# Mutating a nanobody against Immunity protein 53

Target, Immunity protein 53: MDQALYSEVTLKYLIQNHIEFSENVDFKEDKSFECSVKSMSGNRFLWISTYDLEITIGFENSEKECDWHFHIGSSGGNNQHEELKELTKELNKILSNEQVFILENDKYIPFDKNERSAVKENKKLFVWGEI

Starting nanobody, numbered sequentially rather than by an antibody scheme: QVKLEESGGGLVQAGGSLRLSCAASERLSSNSFVAWFRQAPGAEREFVAVISWSDGDAYYADSVKGRFTISRDNAKVTVYLQMNNLKREDTAVYFCAVFEFYSSSNTFGLDKYWGQGTQVTVSS

Modelled complex:
Amino acid sequence: MDQALYSEVTLKYLIQNHIEFSENVDFKEDKSFECSVKSMSGNRFLWISTYDLEITIGFENSEKECDWHFHIGSSGGNNQHEELKELTKELNKILSNEQVFILENDKYIPFDKNERSAVKENKKLFVWGEI
Amino acid sequence: QVKLEESGGGLVQAGGSLRLSCAASERLSSNSFVAWFRQAPGAEREFVAVISWSDGDAYYADSVKGRFTISRDNAKVTVYLQMNNLKREDTAVYFCAVFEFYSSSNTFGLDKYWGQGTQVTVSS
């Protein structure tokens, strides 16, 4: 189990593909890291973590209150290549304004715009570039 | 501590070319990346290009793809930014940055070193 190598490979990937994440990196004692980019308005951060050999991404506000997060893998680092491919897919969806969010109770929640739900018809939809 | 010296900036007409250089004061590890950023007056600093020190793989901001080329000379510990077909919006102070990873049984981290910048001015 090599947390430092897992973190290094992940952060090198981010520098090569999404260098904006290198501007705000917090290195932890367990050799994981957290990094983030700020939204246009500054009211949210898109953050990434390598805690416990797992890539996690999500939104948080300036008070570190989480809107949402999800885990890209939990294999103990055995499938990091596949995890990085999935990370790329999710980051590109968000950063290109393809991923849609719905604002509920002061939280931006990922919403699949191809999903039909009568409950969602009256909600304003947002993309990363509007947050 | 790595010291970076940029050179090659100046005044150039639109459609012209410049080559920027970034010389490092000491050898870079294979775990290093060297990048160019730029900052126009009143704007936030923005990414331009990055090169992996170990294998020379390069990545570019969309705004400069096809016009700018980043390259390296390992022996001179120098990174270049060849800027062709310059546009007025390319006017900025250009900064070189080195990103150097370190990892041991006790620590993992990233050191960032910045140059002082070189002015590029593209006139119409």

All structures and binding changes described here were computed, not measured.

## 1. Positions 33 and 110

Mutating the binder's phenylalanine 33 to tyrosine and leucine 110 to alanine gave a variant that ranked far lower than the starting design, which remained the reference. Phe33 had rested against target Lys12, Ile15 and Gln16, and Leu110 against target Ile15 and Phe27. The variant could not be placed reliably. Burying a hydroxyl or removing hydrophobic bulk near Ile15 may have been responsible.

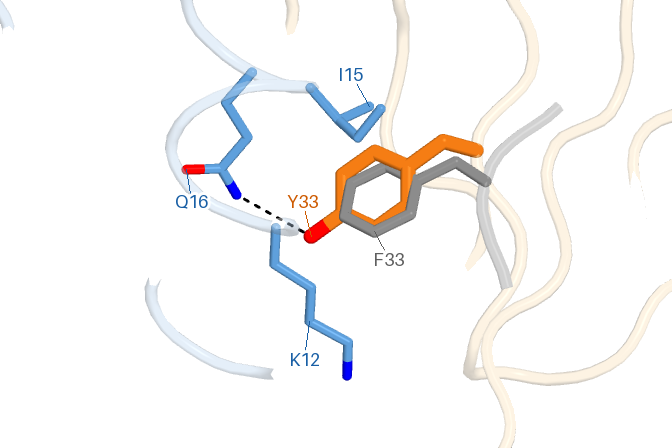
Phenylalanine 33 to tyrosine beside target Lys12, Ile15 and Gln16, with the old side chain gray, the new one orange and target residues blue. In every panel, a dashed line is a polar contact in that particular model; a bond that most other predictions lack is treated as absent in the text.

## 2. Positions 105 and 107

With serine 105 to glutamate and threonine 107 to glutamate, both in the CDR3 loop, the binder ranked about level with the reference, which was kept. The backbone hydrogen bonds from binder Ser104 and Ser105 to target Lys31 disappeared, as did binder Phe108's contact with it. Neither glutamate formed a salt bridge with that lysine, despite the opposite charge.

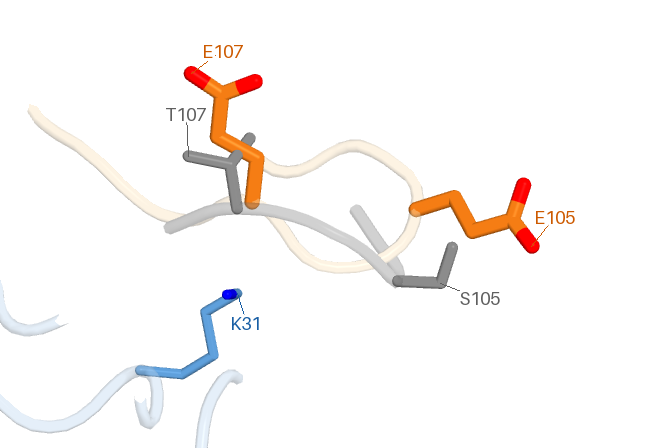
Serine 105 to glutamate and threonine 107 to glutamate, near target Lys31.

## 3. Position 109

Changing glycine 109 to histidine in CDR3 made the binder rank far lower. Gly109 had only grazed target Phe27, and the variant yielded no trustworthy arrangement, so the contacts left the drop unexplained.

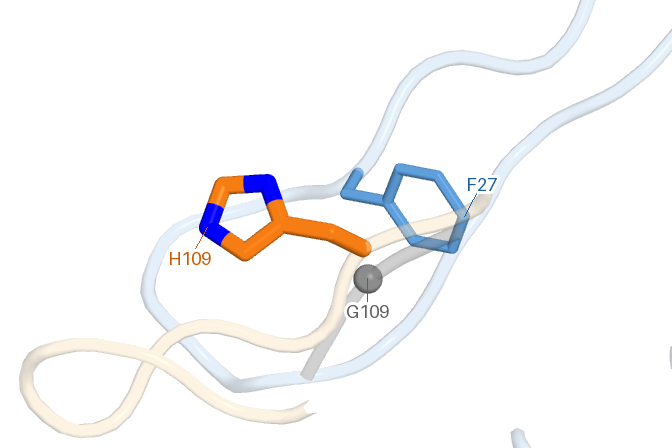
Glycine 109 to histidine, near target Phe27.

## 4. Positions 99 and 106

The CDR3 mutations phenylalanine 99 to tyrosine and asparagine 106 to glutamate ranked higher, and this variant became the reference. Tyr99 kept the ring's contacts with target Ile15, Ile19 and Ser22 and added a hydrogen bond to Ser22, while binder Leu110 gained contact with target Leu11. Glu106, like the asparagine, merely brushed target Lys31. A hydroxyl at the polar edge of a hydrophobic patch was a plausible cause, although the mutations were not separated.

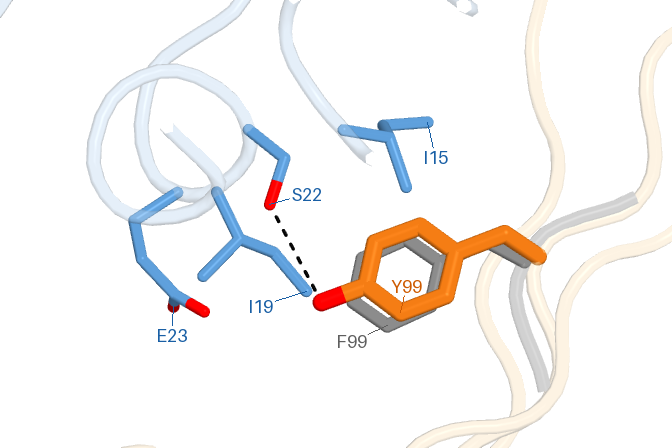
Phenylalanine 99 to tyrosine, with target Ile15, Ile19, Ser22 and Glu23.

## 5. Positions 33 and 99

A binder combining phenylalanine 33 to tryptophan with tyrosine 99 to phenylalanine ranked far lower. No dependable complex emerged. The reversion removed the hydroxyl available to target Ser22, but earlier designs had docked with Phe99. Suspicion therefore fell on tryptophan, perhaps too large for the space against target Lys12, Ile15 and Gln16.

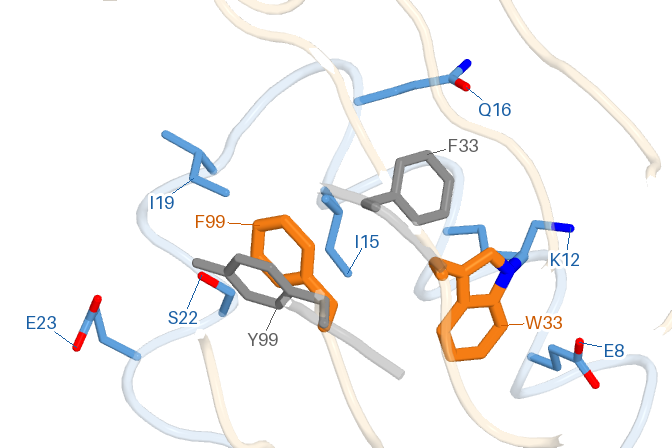
Phenylalanine 33 to tryptophan and tyrosine 99 to phenylalanine, with target residues including Lys12, Ile15, Gln16 and Ser22.

## 6. Position 108

On its own, phenylalanine 108 to histidine in CDR3 ranked lower. The phenyl ring had spanned the target's helical Ser7 and Glu8 and its strand residues Phe27, Lys31 and Phe33; the smaller, more polar histidine reached only Ala4 and Phe27. Binder Phe101 also left target Lys12 and Ile15 for Phe27, suggesting that the loop had shifted.

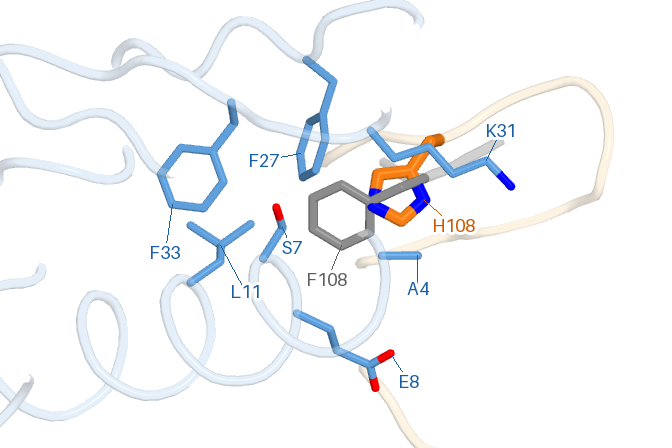
Phenylalanine 108 to histidine, with target residues including Ala4, Ser7, Phe27 and Phe33.

## 7. Positions 99 and 108

The binder ranked far lower with tyrosine 99 to lysine and phenylalanine 108 to tyrosine. Lys99 kept a hydrogen bond to target Ser22 and formed a salt bridge with Glu23, but lost Ile15. Tyr108 bonded to the backbone of target Lys31 while giving up target Ser7, Glu8 and Phe33. The new polar bonds apparently could not repay the lost packing and the hydrogen bonds broken elsewhere.

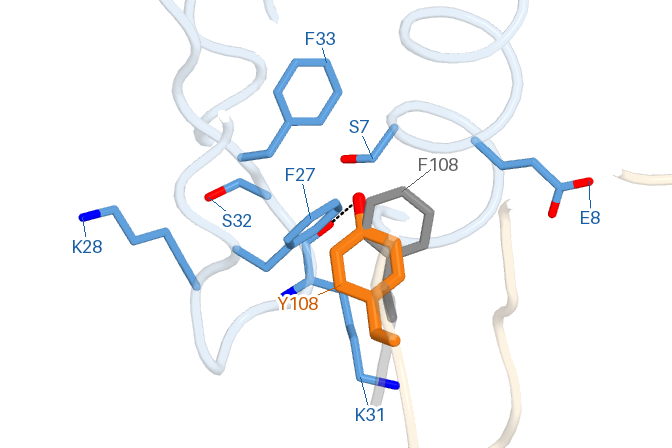
Phenylalanine 108 to tyrosine, with target residues including Phe27, Lys31 and Phe33.

## 8. Position 103

Serine 103 to threonine in CDR3 ranked higher and was carried into the reference. Threonine preserved the hydrogen bond to target Glu8 and added packing against Ala4 and Glu8. Binder Phe108 also reached target Leu11, although some contacts elsewhere lapsed. The extra methyl group probably filled space beside the helix without sacrificing the hydroxyl.

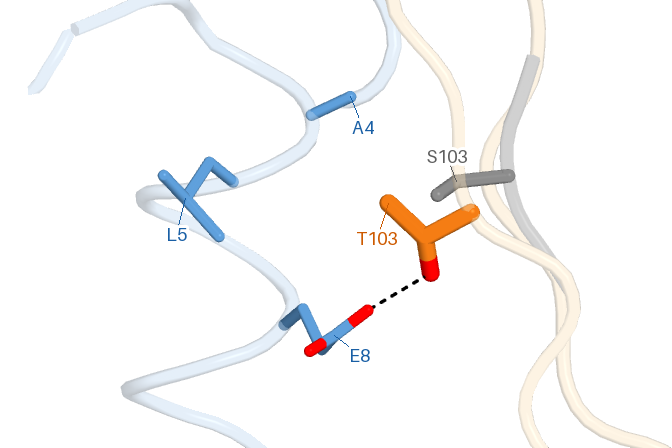
Serine 103 to threonine, beside target Ala4, Leu5 and Glu8.

## 9. Positions 57 and 108

Together, aspartate 57 to glutamine in CDR2 and phenylalanine 108 to glutamate in CDR3 ranked far lower. The variant's position on the target was uncertain. Asp57 had scarcely met target Gln16, whereas Phe108 had nestled among target Leu11, Phe27 and Phe33. Putting a carboxylate in that hydrophobic site, close to target Glu8, seemed the likelier problem.

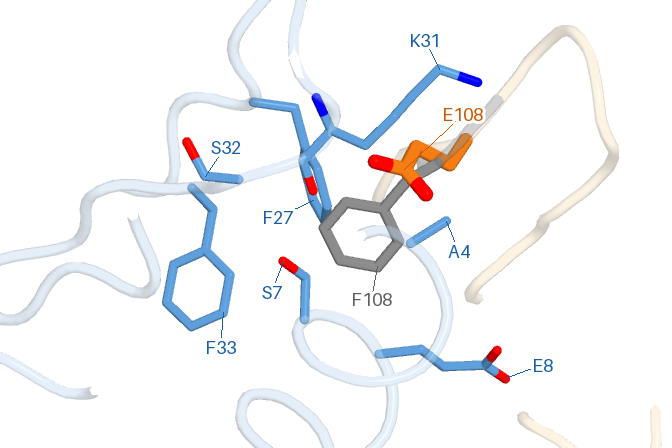
Phenylalanine 108 to glutamate, with target residues including Glu8, Phe27 and Phe33.

## 10. Positions 99 and 108

Changing the binder's tyrosine 99 to leucine and phenylalanine 108 to leucine produced a lower-ranking variant. Leu99 still covered target Ile15 and Ile19 but could not hydrogen-bond to Ser22. Leu108 retained only target Ser7 and Phe27 from the ring's broad footprint. Both sites stayed hydrophobic, so the missing hydroxyl or shorter reach may have mattered.

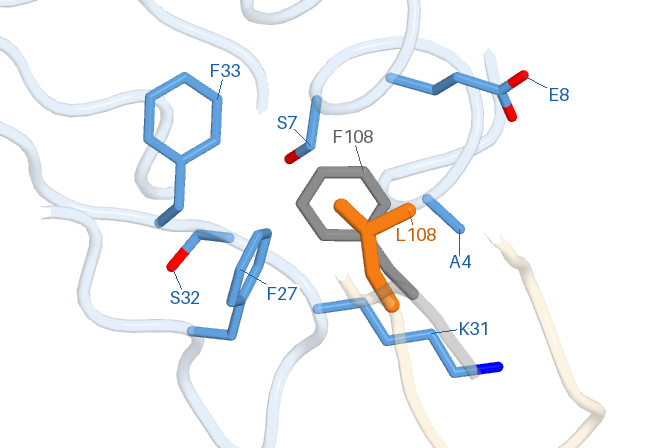
Phenylalanine 108 to leucine, with target residues including Ser7, Phe27 and Phe33.

## 11. Positions 103 and 105

Threonine 103 to glycine with serine 105 to glycine ranked lower than the reference. Binder Gly103 lost threonine's hold on target Ala4 and Glu8, while Gly105 gained a backbone hydrogen bond to target Lys31. Binder Phe108 slipped from target Lys31 and Phe33. The missing threonine side chain and a floppier loop could both have contributed.

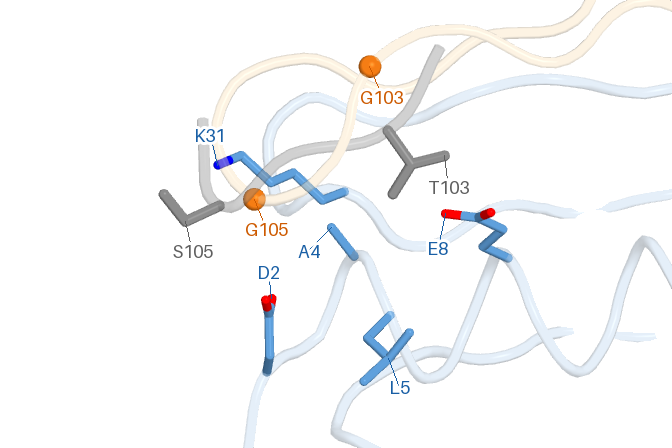
Threonine 103 to glycine and serine 105 to glycine, with target residues including Ala4, Glu8 and Lys31.

## 12. Positions 31 and 108

The variant carrying asparagine 31 to histidine in CDR1 and phenylalanine 108 to isoleucine in CDR3 ranked lower. Binder His31 kept the interactions with target Lys12 and added a hydrogen bond to Glu8. Ile108 held only target Phe27 and Lys31, abandoning the helix, which may have outweighed the new bond.

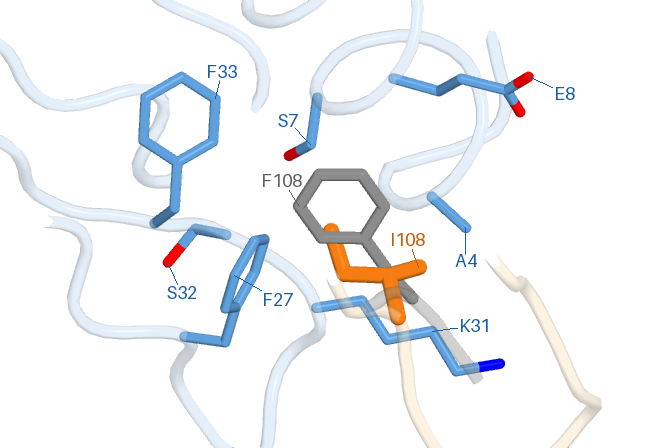
Phenylalanine 108 to isoleucine, with target residues including Ser7, Phe27 and Lys31.

## 13. Positions 103 and 109

After threonine 103 to lysine and glycine 109 to alanine, the binder ranked far lower. Lys103 traded threonine's packing and hydrogen bond for a salt bridge with target Glu8, and Ala109 stayed at the fringe of target Phe27. Binder Phe108 lost target Lys31 and Phe33, so either mutation may have unseated the loop.

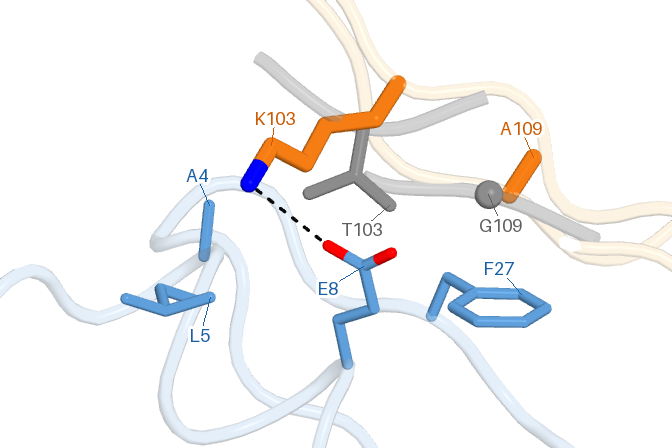
Threonine 103 to lysine and glycine 109 to alanine, with target Ala4, Leu5, Glu8 and Phe27.

## 14. Positions 105 and 106

Pairing serine 105 to arginine with glutamate 106 to tyrosine left the binder ranking lower. Position 105 still only skimmed target Asp2 and Lys31, and position 106 kept a backbone hydrogen bond to Lys31. These unchanged contacts offered no explanation.

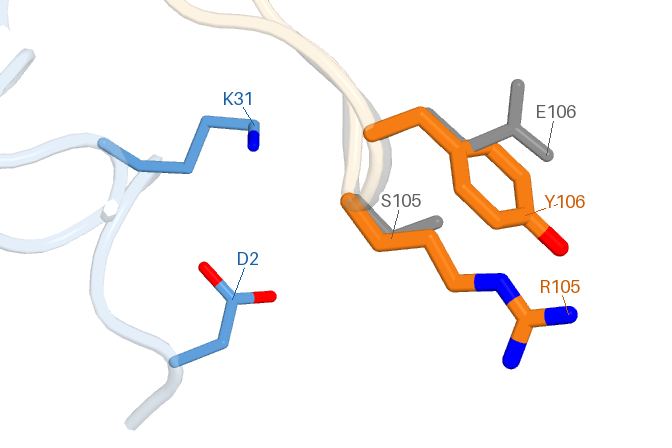
Serine 105 to arginine and glutamate 106 to tyrosine, near target Asp2 and Lys31.

## 15. Positions 52 and 101

With serine 52 to asparagine in CDR2 and phenylalanine 101 to isoleucine in CDR3, the variant ranked far higher and became the reference. Position 52 remained marginal to target Gln16. Ile101 kept target Leu11, Lys12 and Ile15 but shed the ring's contact with Glu8. Binder Val50 gained target Gln16 and Ile19, and binder Tyr99 settled against Ser22, while binder Tyr59 lost Gln16 and Thr103 lost Ala4. A compact aliphatic side chain may have fitted the helix better, but neither mutation was tested alone.

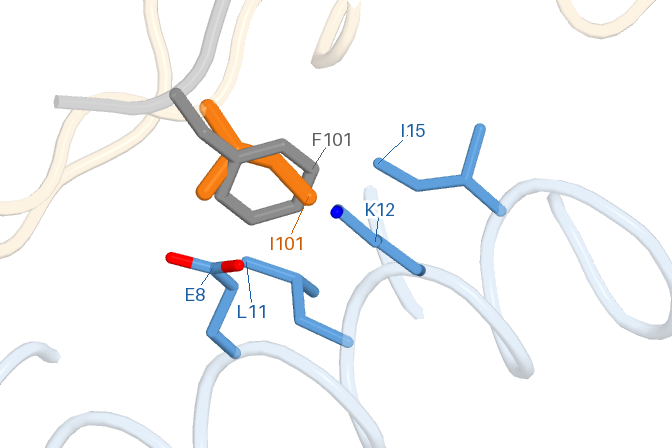
Phenylalanine 101 to isoleucine, beside target Glu8, Leu11, Lys12 and Ile15.

## 16. Position 109

Glycine 109 to arginine left the binder's rank essentially unchanged and was not adopted. Like glycine, arginine made only glancing contact with target Phe27, while binder Asn31 gained a hydrogen bond to target Glu8. Glycine was thus dispensable in this background, and size alone seemed a poor explanation for the earlier histidine result.

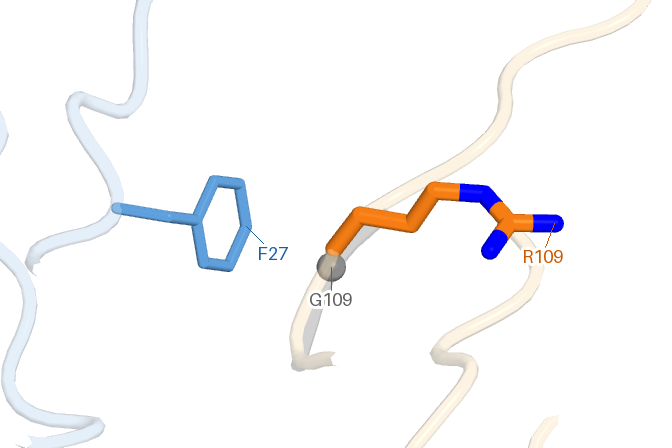
Glycine 109 to arginine, near target Phe27.

## 17. Positions 104 and 109

A binder with serine 104 to methionine and glycine 109 to tyrosine ranked lower. Met104 lost serine's faint contact with target Lys31, and Tyr109 hardly engaged target Phe27. Hydrogen bonds from binder Thr103 to target Glu8 and from binder Ser105 to target Lys31 vanished, suggesting that one or both mutations disturbed the loop.

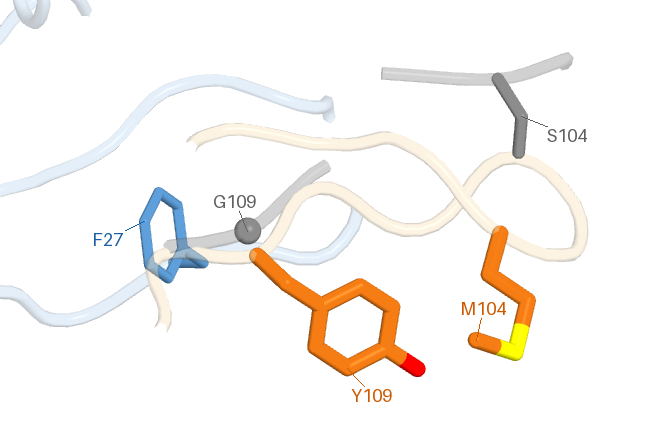
Serine 104 to methionine and glycine 109 to tyrosine, with target Phe27.

## 18. Position 108

Tested alone, phenylalanine 108 to leucine ranked about the same, and the reference stood. Binder Leu108 kept target Ser7, Phe27 and Lys31 but lost Glu8, Leu11 and Phe33, while binder Ser104 gained a backbone hydrogen bond to Lys31. A hydrophobic link from helix to strand apparently sufficed. This pointed toward Leu99 as the cost in variant 10, although the reference had since changed.

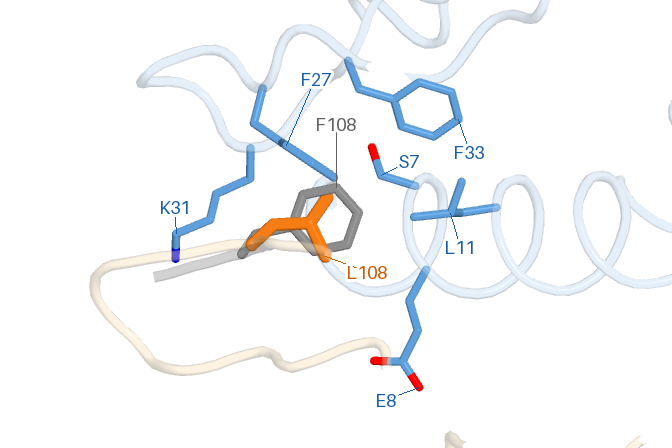
Phenylalanine 108 to leucine, with target residues including Ser7, Leu11, Phe27 and Lys31.

## The final design and what the predictions favored

The best design was variant 15: QVKLEESGGGLVQAGGSLRLSCAASERLSSNSFVAWFRQAPGAEREFVAVINWSDGDAYYADSVKGRFTISRDNAKVTVYLQMNNLKREDTAVYFCAVYEIYTSSETFGLDKYWGQGTQVTVSS

It carried serine 52 to asparagine, phenylalanine 99 to tyrosine, phenylalanine 101 to isoleucine, serine 103 to threonine and asparagine 106 to glutamate. It ranked far higher than the start, with a confidently predicted interface.

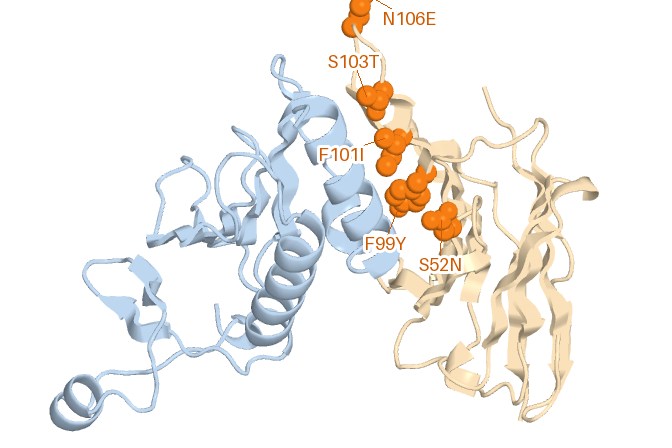
The final complex, with the target pale blue, the binder pale orange and side chains that differ from the start as orange spheres.

The predictions favored hydrophobic cover for target Leu11, Ile15, Ile19 and Phe27, supplied by binder Phe33, Phe37, Phe47, Val50, Tyr99, Ile101, Phe108 and Leu110. Binder position 108 suited a nonpolar side chain linking helix and strand, either phenylalanine or, in the final background, leucine. Polar groups were favored where they preserved packing, as with binder Tyr99 near target Ser22 and Glu23, and binder Thr103 at target Glu8. Binder Asn31, Asp57, Ser105 and Lys112 supplied further hydrogen bonds.

The predictions disfavored binders with larger rings at 33, polar or charged residues or isoleucine at 108, alanine at 110, leucine at 99, glycine at 103, or histidine or tyrosine at 109. Variants with lysine at 99 or 103 ranked far lower despite new salt bridges. Most of these warnings came from paired mutations, so individual blame remained uncertain, but predicted binding generally favored keeping close hydrophobic packing over trading it for a charge pair.